# Nanobody substitutions against a Microvirga AprI/Inh family metalloprotease inhibitor

A surface of β-strands and loops that mixes leucine, valine and phenylalanine with serines and charged residues poses a chemical problem: a binder must cover nonpolar groups without stranding polar ones. Here that surface belongs to an AprI/Inh family metalloprotease inhibitor from Microvirga, possibly one domain of the full protein, and the binder is a 122-residue nanobody.

Target sequence: MISKDDPGPPAPSAGPAHESPPGVFTAPKRASSFAGSWRATDSKGVSCTIHLSSVSSLDLYKASISKCASESLRNVNTWSFSPDRIVLFSRGSEIAQLSGTEASLRGTLGTSGLALTMTR

Starting nanobody: DVQLVESGGGSVQAGGSLRLSCAASGRTSILRVMAWFRQAPGKEREFVVAIRRSDRRTSYADSVKGRFTISVDNAKDTVYLQMNSLKPEDTAVYYCAALARLSAYSPPIFYWGLGTQVTVSS

Predicted complex (target, then binder):
Amino acid sequence: MISKDDPGPPAPSAGPAHESPPGVFTAPKRASSFAGSWRATDSKGVSCTIHLSSVSSLDLYKASISKCASESLRNVNTWSFSPDRIVLFSRGSEIAQLSGTEASLRGTLGTSGLALTMTR
Amino acid sequence: DVQLVESGGGSVQAGGSLRLSCAASGRTSILRVMAWFRQAPGKEREFVVAIRRSDRRTSYADSVKGRFTISVDNAKDTVYLQMNSLKPEDTAVYYCAALARLSAYSPPIFYWGLGTQVTVSS
């Protein structure tokens, strides 16, 4: 207990102190830009709900699946991003790559080649 | 252009220990995370443990916490898995895996070894 001062600022519960300065920064895309719930549908109309988390585990982010009729997507458990695409994984195996916007992603399922869209 | 070669597998009685090694060769500068997965007969491959090379942060499956320890020797591009207090349910083929990126803007790539058998008898 060498350090004296209370390090915990209580302000973070409601503070707007994290706003970016106007016009000076363009926020780069991050995992949080794509995080949230998505409706995933393949070209045969089979759909799942995919939740992409911004909680990371060593260069990958956690994902979960619900309401899922797709055997290919049912086992997705992690994802990654780069500026131009999202990759979905199941236990280290690539399931799909998708690209597009923070509201609409398109790509293919890796094993079947079926088209895949993710929207929200 | 990356190869992963596991070694150190074998048979051991319950309660015993084994140490696995995974040597990476080729274009190893792109490898960011090294990991172990395992697959028992009739089961899906499951995550065991991983280590990020840059800061040595780790993530362990709950079933192995406290018994298994991962470490990395970045100078030799080798990752190690110390397995203690082994149980029959640890019997599996253990696969080394590595997560790579060619650049900060590239999608990640997984590389896999061929696996090494670990058998724990009661």

All structures are modeled, and every binding outcome is a prediction drawn from them rather than a measurement. Numbering is sequential along each chain and follows no antibody scheme. Each mutant is made from, and compared with, the best design so far, called the parent sequence. The starting nanobody has no reliable modeled placement on the target.

## 1. P108L

P108L greatly improves predicted affinity for the target. The nanobody now adopts a defined pose, with Leu108 in CDR3 resting against target Asp59 and Ser80 and forming a backbone hydrogen bond to Ser80. Proline lacks an amide hydrogen and restricts the main chain, so its replacement plausibly frees the loop to pair with this strand. The mutant becomes the parent sequence.

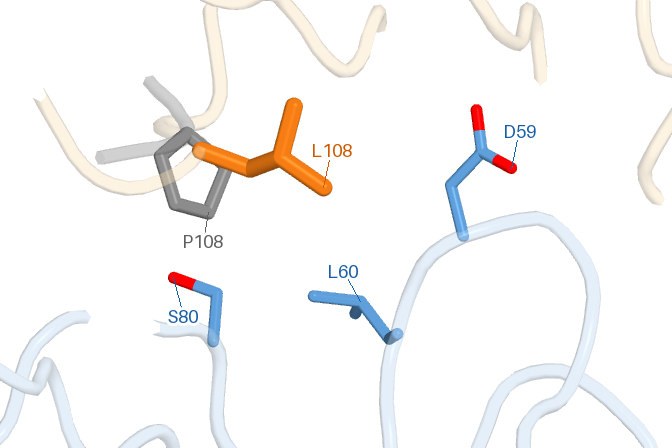
P108L near target Asp59, Leu60 and Ser80, with the old side chain gray, the new one orange and target residues blue. In every panel, a dashed line is a polar contact in that particular model; the discussion ignores those that don't recur across predictions.

## 2. Y105H

Consider Y105H, which leaves predicted binding about the same. Like tyrosine, histidine at this CDR3 position makes backbone hydrogen bonds to target Ser82 and Arg85, which need no particular ring. Binder Phe37 gains contact with target Gly92, while binder Arg101 loses its hydrogen bond to the target Phe81 backbone. The parent sequence stands.

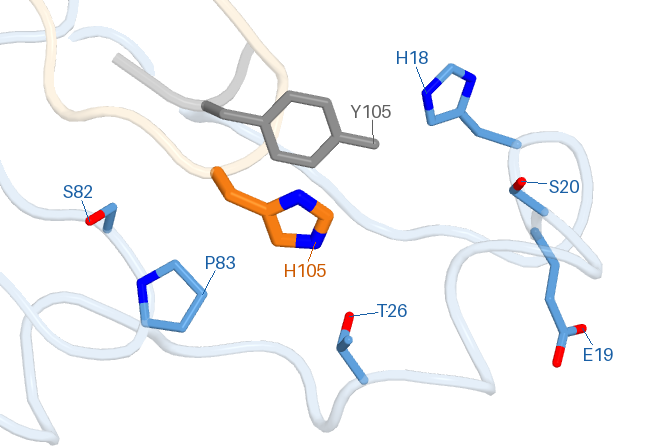
Y105H with target His18, Glu19, Ser82 and Pro83.

## 3. V33L/R101L/A104G

What V33L/R101L/A104G does in the model is reduce binding. In CDR1, Leu33 keeps target Leu58 but trades Asp59 for Leu60. In CDR3, Leu101 lies against target Ser82 and cannot supply arginine's hydrogen bond to Phe81, while Gly104 remains peripheral. The pose shifts, and despite new contacts with target Arg91 and Phe81, binder residues 105, 107 and 108 lose their links to target Ser82, Val87 and Asp59, respectively. A displaced CDR3 may explain why the mutant falls short.

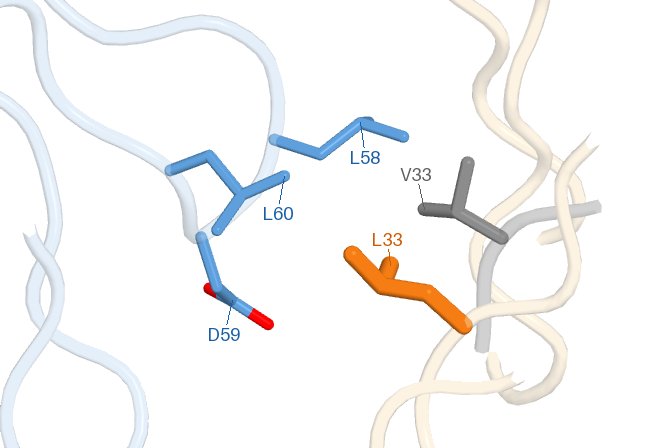
V33L beside target Leu58, Asp59 and Leu60.

## 4. A104S

Computed for A104S: essentially unaltered binding. Binder Ala104 only grazes target Ser82 and Pro83, and serine only grazes Pro83. The added hydroxyl finds no steady partner and is not retained.

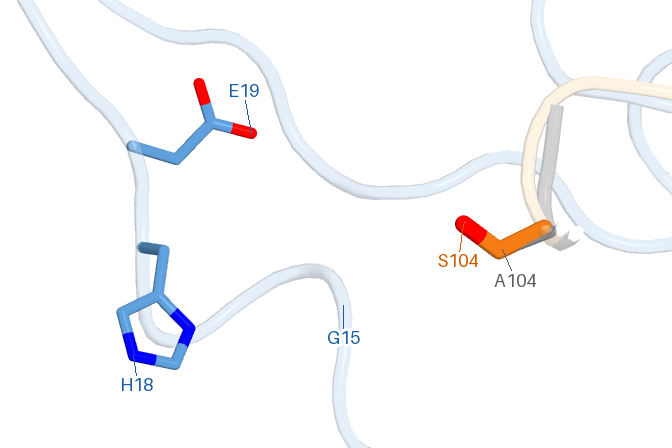
A104S with target Gly15, His18 and Glu19.

## 5. R57L/P107E/F110A

R57L/P107E/F110A sharply weakens predicted affinity, leaving no reliable pose. In the parent sequence, CDR2 Arg57 lies against target Leu58, Pro107 covers target Ser80, Phe81, Ser82 and Val87, and Phe110 meets target Leu60, Phe89 and Gly92. Placing a charge near valine and removing an aromatic ring could each be costly, but their effects are not separated.

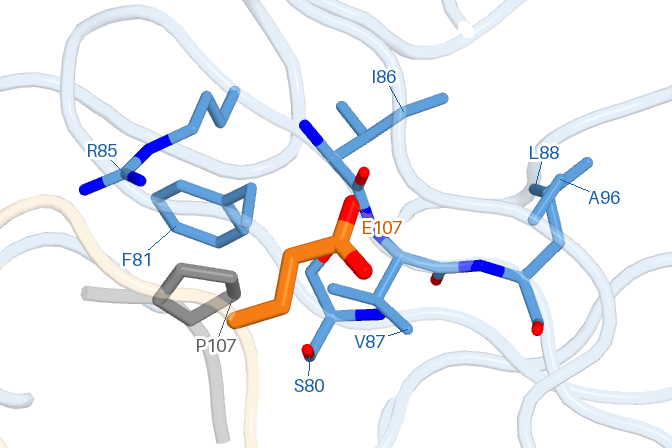
P107E with target Ser80, Phe81, Arg85 and Val87.

## 6. A104E/Y105D/L108P

Next is A104E/Y105D/L108P, which badly hurts predicted binding and yields no defined complex. Two carboxylates enter CDR3, one at the position that bonds to target Ser82 and Arg85, and proline replaces the leucine that bonds to Ser80. The result fits the starting design's behavior with Pro108, although the acids may contribute.

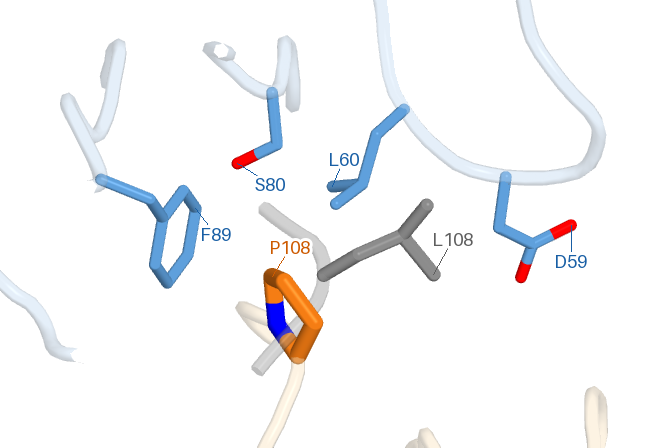
L108P near target Asp59, Leu60, Ser80 and Phe89.

## 7. A104H

The modeled effect of A104H is to leave binding roughly as it was. The pose shifts, and histidine gives up alanine's marginal contact with target Ser82 and Pro83 without gaining another. This position appears to contribute little, and Ala104 stays.

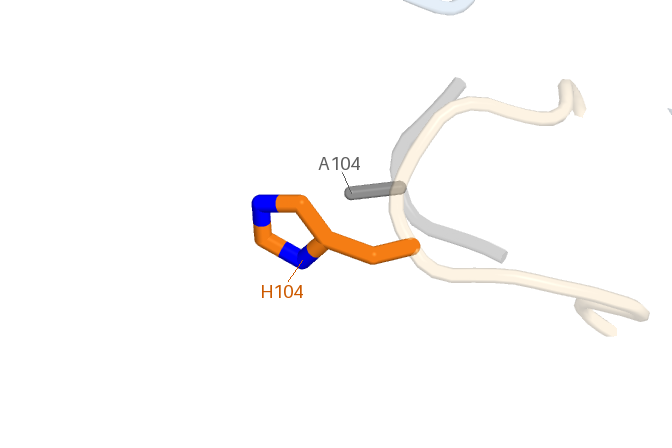
A104H, with no target residue close enough to be drawn.

## 8. R57L/Y105F/F110W

Computed for R57L/Y105F/F110W: tighter binding. Binder Leu57 still meets target Leu58, and Phe105 keeps the backbone bond to target Ser82 but not to Arg85. Trp110 occupies phenylalanine's place against target Leu60, Phe89 and Gly92. Binder Phe37 gains target Gly92, and binder Arg101 loses its bond to target Phe81. The larger indole may cover the nonpolar patch more fully, though no substitution is isolated. This mutant becomes the parent sequence.

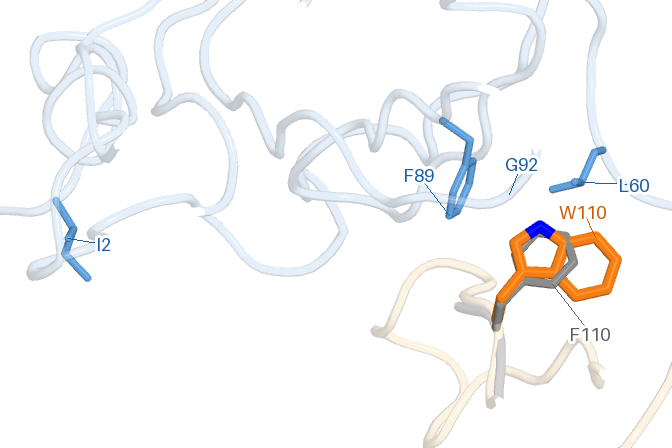
F110W with target Ile2, Leu60, Phe89 and Gly92.

## 9. V33L/A104Y/F105H

V33L/A104Y/F105H markedly lowers predicted affinity. Binder Leu33 stays on target Leu58, Tyr104 reaches target Pro83, and Arg101 regains its bond to target Phe81. The backbone bond at binder position 105, however, moves from target Ser82 to Arg85. Histidine is tolerated in mutant 2, so the bulk added at 33 or 104 may be responsible. The substitutions are discarded.

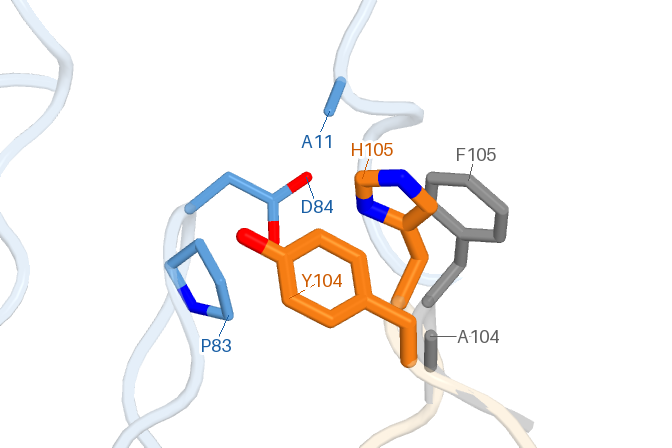
F105H and A104Y near target Ala11, Pro83 and Asp84.

## 10. L57G/R101L/L108E

Take L57G/R101L/L108E, which greatly impairs predicted binding, with no dependable placement. Gly57 removes a side chain from target Leu58, and Leu101 replaces an arginine that only brushes target Phe81. Glu108 puts a carboxylate where leucine adjoins target Asp59, making charge repulsion one plausible cause.

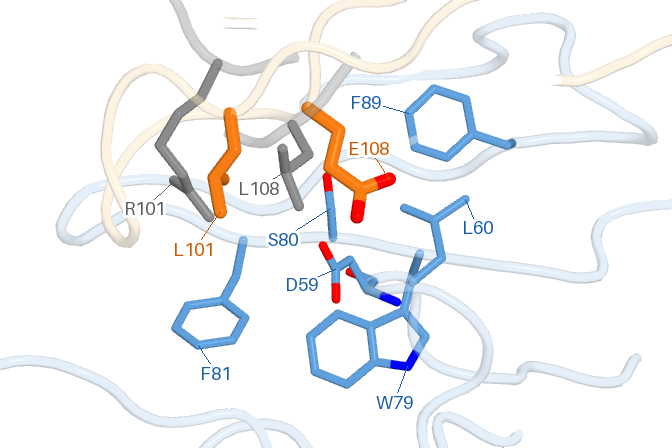
L108E and R101L with target Asp59, Leu60, Ser80 and Phe81.

## 11. S59P/S106Y/P107R

What S59P/S106Y/P107R does is cut predicted binding steeply, and no settled pose emerges. Proline constrains CDR2 where binder Ser59 meets target Leu58, and tyrosine enlarges a residue that scarcely reaches target Ser82. Binder Pro107 fits against target Phe81, Ser82, Arg85 and Val87, so a long cation there could both crowd the strands and repel Arg85.

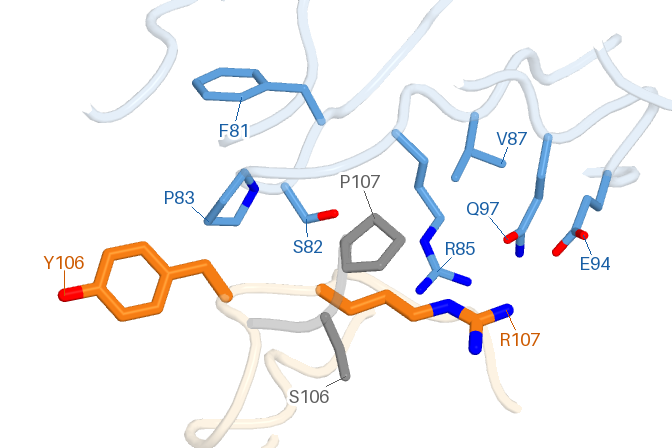
P107R and S106Y with target Phe81, Ser82, Arg85 and Val87.

## 12. F105T/P107L/L108F

Computed for F105T/P107L/L108F: much weaker binding. In a shifted pose, binder Thr105 touches target Pro83 and no longer bonds to Ser82. Leu107 keeps target Ser82, Arg85 and Val87 but loses Phe81, while Phe108 lies on target Asp59 and Leu60 without the bond to Ser80. Nonpolar bulk apparently fails to compensate for the two lost backbone hydrogen bonds.

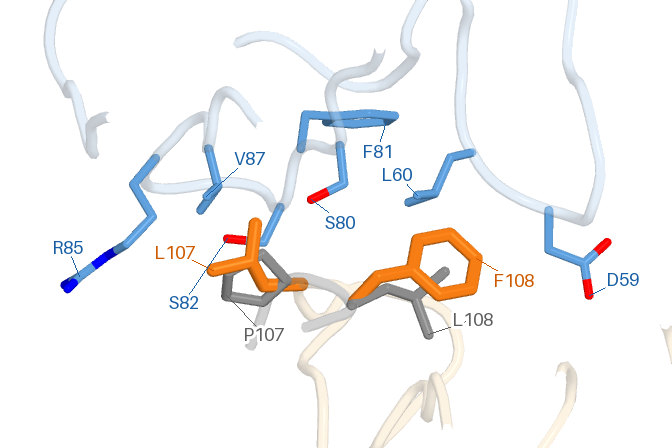
P107L and L108F with target Asp59, Leu60, Ser80, Phe81 and Val87.

## 13. R52M/S59V/S106T

R52M/S59V/S106T severely weakens predicted affinity and leaves the pose unresolved. Methionine cannot reproduce the salt bridge from CDR2 Arg52 to target Asp59, a likely cost. Val59 and Thr106 also introduce β-branching where binder serines contact target Leu58 and skim Ser82, so the cause remains ambiguous.

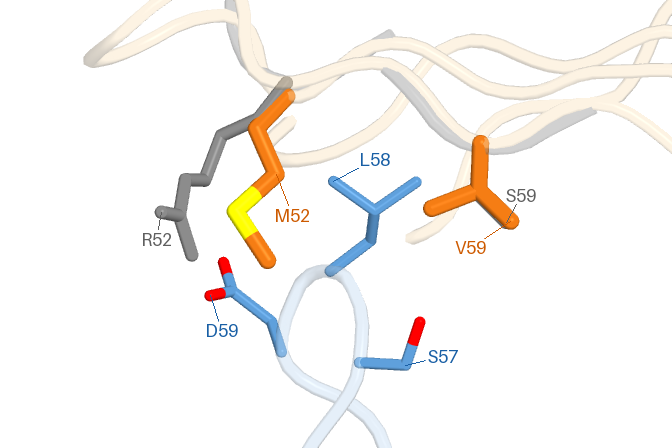
R52M and S59V near target Ser57, Leu58 and Asp59.

## 14. S59D/L99G/F105L

Consider S59D/L99G/F105L, which is very damaging to predicted binding and gives no reliable complex. Binder Asp59 brings a charge to target Leu58, next to the target's own Asp59. Gly99 strips away the CDR3 side chain covering target Leu60, and Leu105 replaces the aromatic residue bonded to target Ser82. Any of these could contribute.

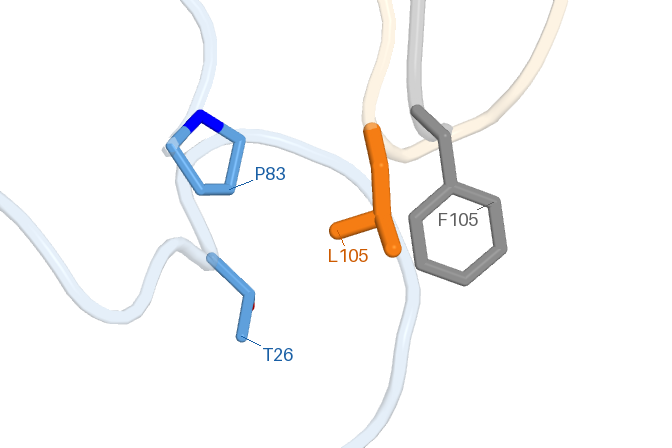
F105L with target Thr26 and Pro83.

## 15. R32N/V33R/F105Y

The predicted effect of R32N/V33R/F105Y is to reduce binding. In CDR1, Asn32 gives up the salt bridge to target Asp59, while Arg33 takes it over and bonds to the target Leu58 backbone in place of valine's packing. Binder Tyr105 contacts target Pro83 and loses the Ser82 bond. Relocating the charge seems not to offset these losses, and the parent sequence stands.

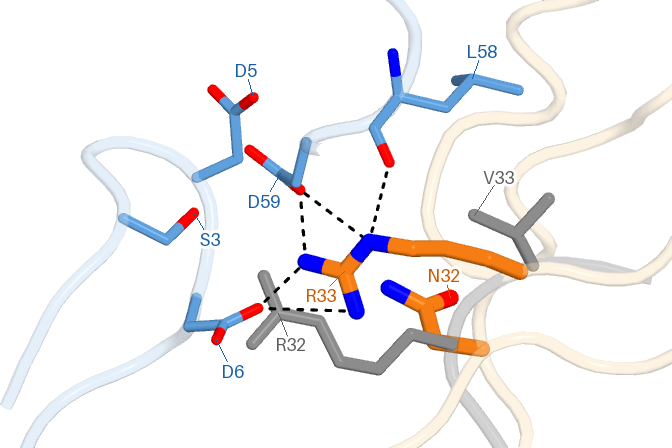
V33R and R32N with target Asp5, Asp6, Leu58 and Asp59.

## 16. L31I/L57R/F105H

Computed for L31I/L57R/F105H: tighter binding. CDR1 residue 31 has no persistent target contact as leucine or isoleucine. The restored Arg57 lies against target Leu58, and His105 preserves the backbone bond to target Ser82. The pose shifts, and binder Arg52 also reaches target Leu58. These small contact changes do not clearly explain the gain. The mutant becomes the parent sequence.

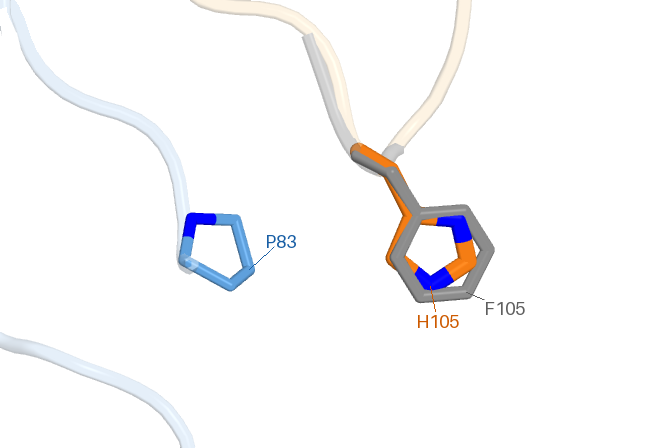
F105H near target Pro83.

## What this target wants from a binder

Mutant 16 is the best design overall, with a confidently modeled interface and far better predicted binding than the start. Its net substitutions are L31I/Y105H/P108L/F110W.

Final nanobody: DVQLVESGGGSVQAGGSLRLSCAASGRTSIIRVMAWFRQAPGKEREFVVAIRRSDRRTSYADSVKGRFTISVDNAKDTVYLQMNSLKPEDTAVYYCAALARLSAHSPLIWYWGLGTQVTVSS

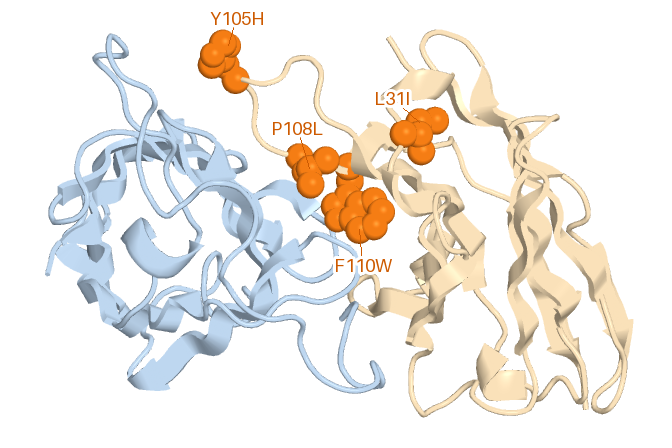
The final complex, with the target pale blue, the binder pale orange and side chains that differ from the start as orange spheres.

The predictions favor a CDR3 that forms backbone hydrogen bonds to target Ser80 and Ser82. Leucine at binder position 108 is the only gain traced to a single substitution. Position 105 accepts tyrosine, phenylalanine or histidine, but every mutant that keeps a pose and loses its Ser82 bond fares worse. Position 104 tolerates alanine, serine or histidine.

The favored binder covers target Leu60, Phe81, Val87, Phe89 and Gly92 with nonpolar residues: Leu99, Pro107, Ile109 and a large aromatic at 110, supported by framework Phe37 and Trp112. Binder Arg32 and Arg52 pair with target Asp59, while Val33, Arg52, Arg57 and Ser59 surround target Leu58. Framework Glu44 forms salt bridges to target Arg74 and Arg91 and a hydrogen bond to Asn75, and Arg45 bonds to target Ser93, although neither binder position is varied.

The predictions disfavor proline at binder position 108. With less certainty, because these changes occur only in combination, they also disfavor charges at 107 or 108, larger side chains at 33, replacing Ser59, truncating 99 or 110, and removing either arginine that pairs with target Asp59.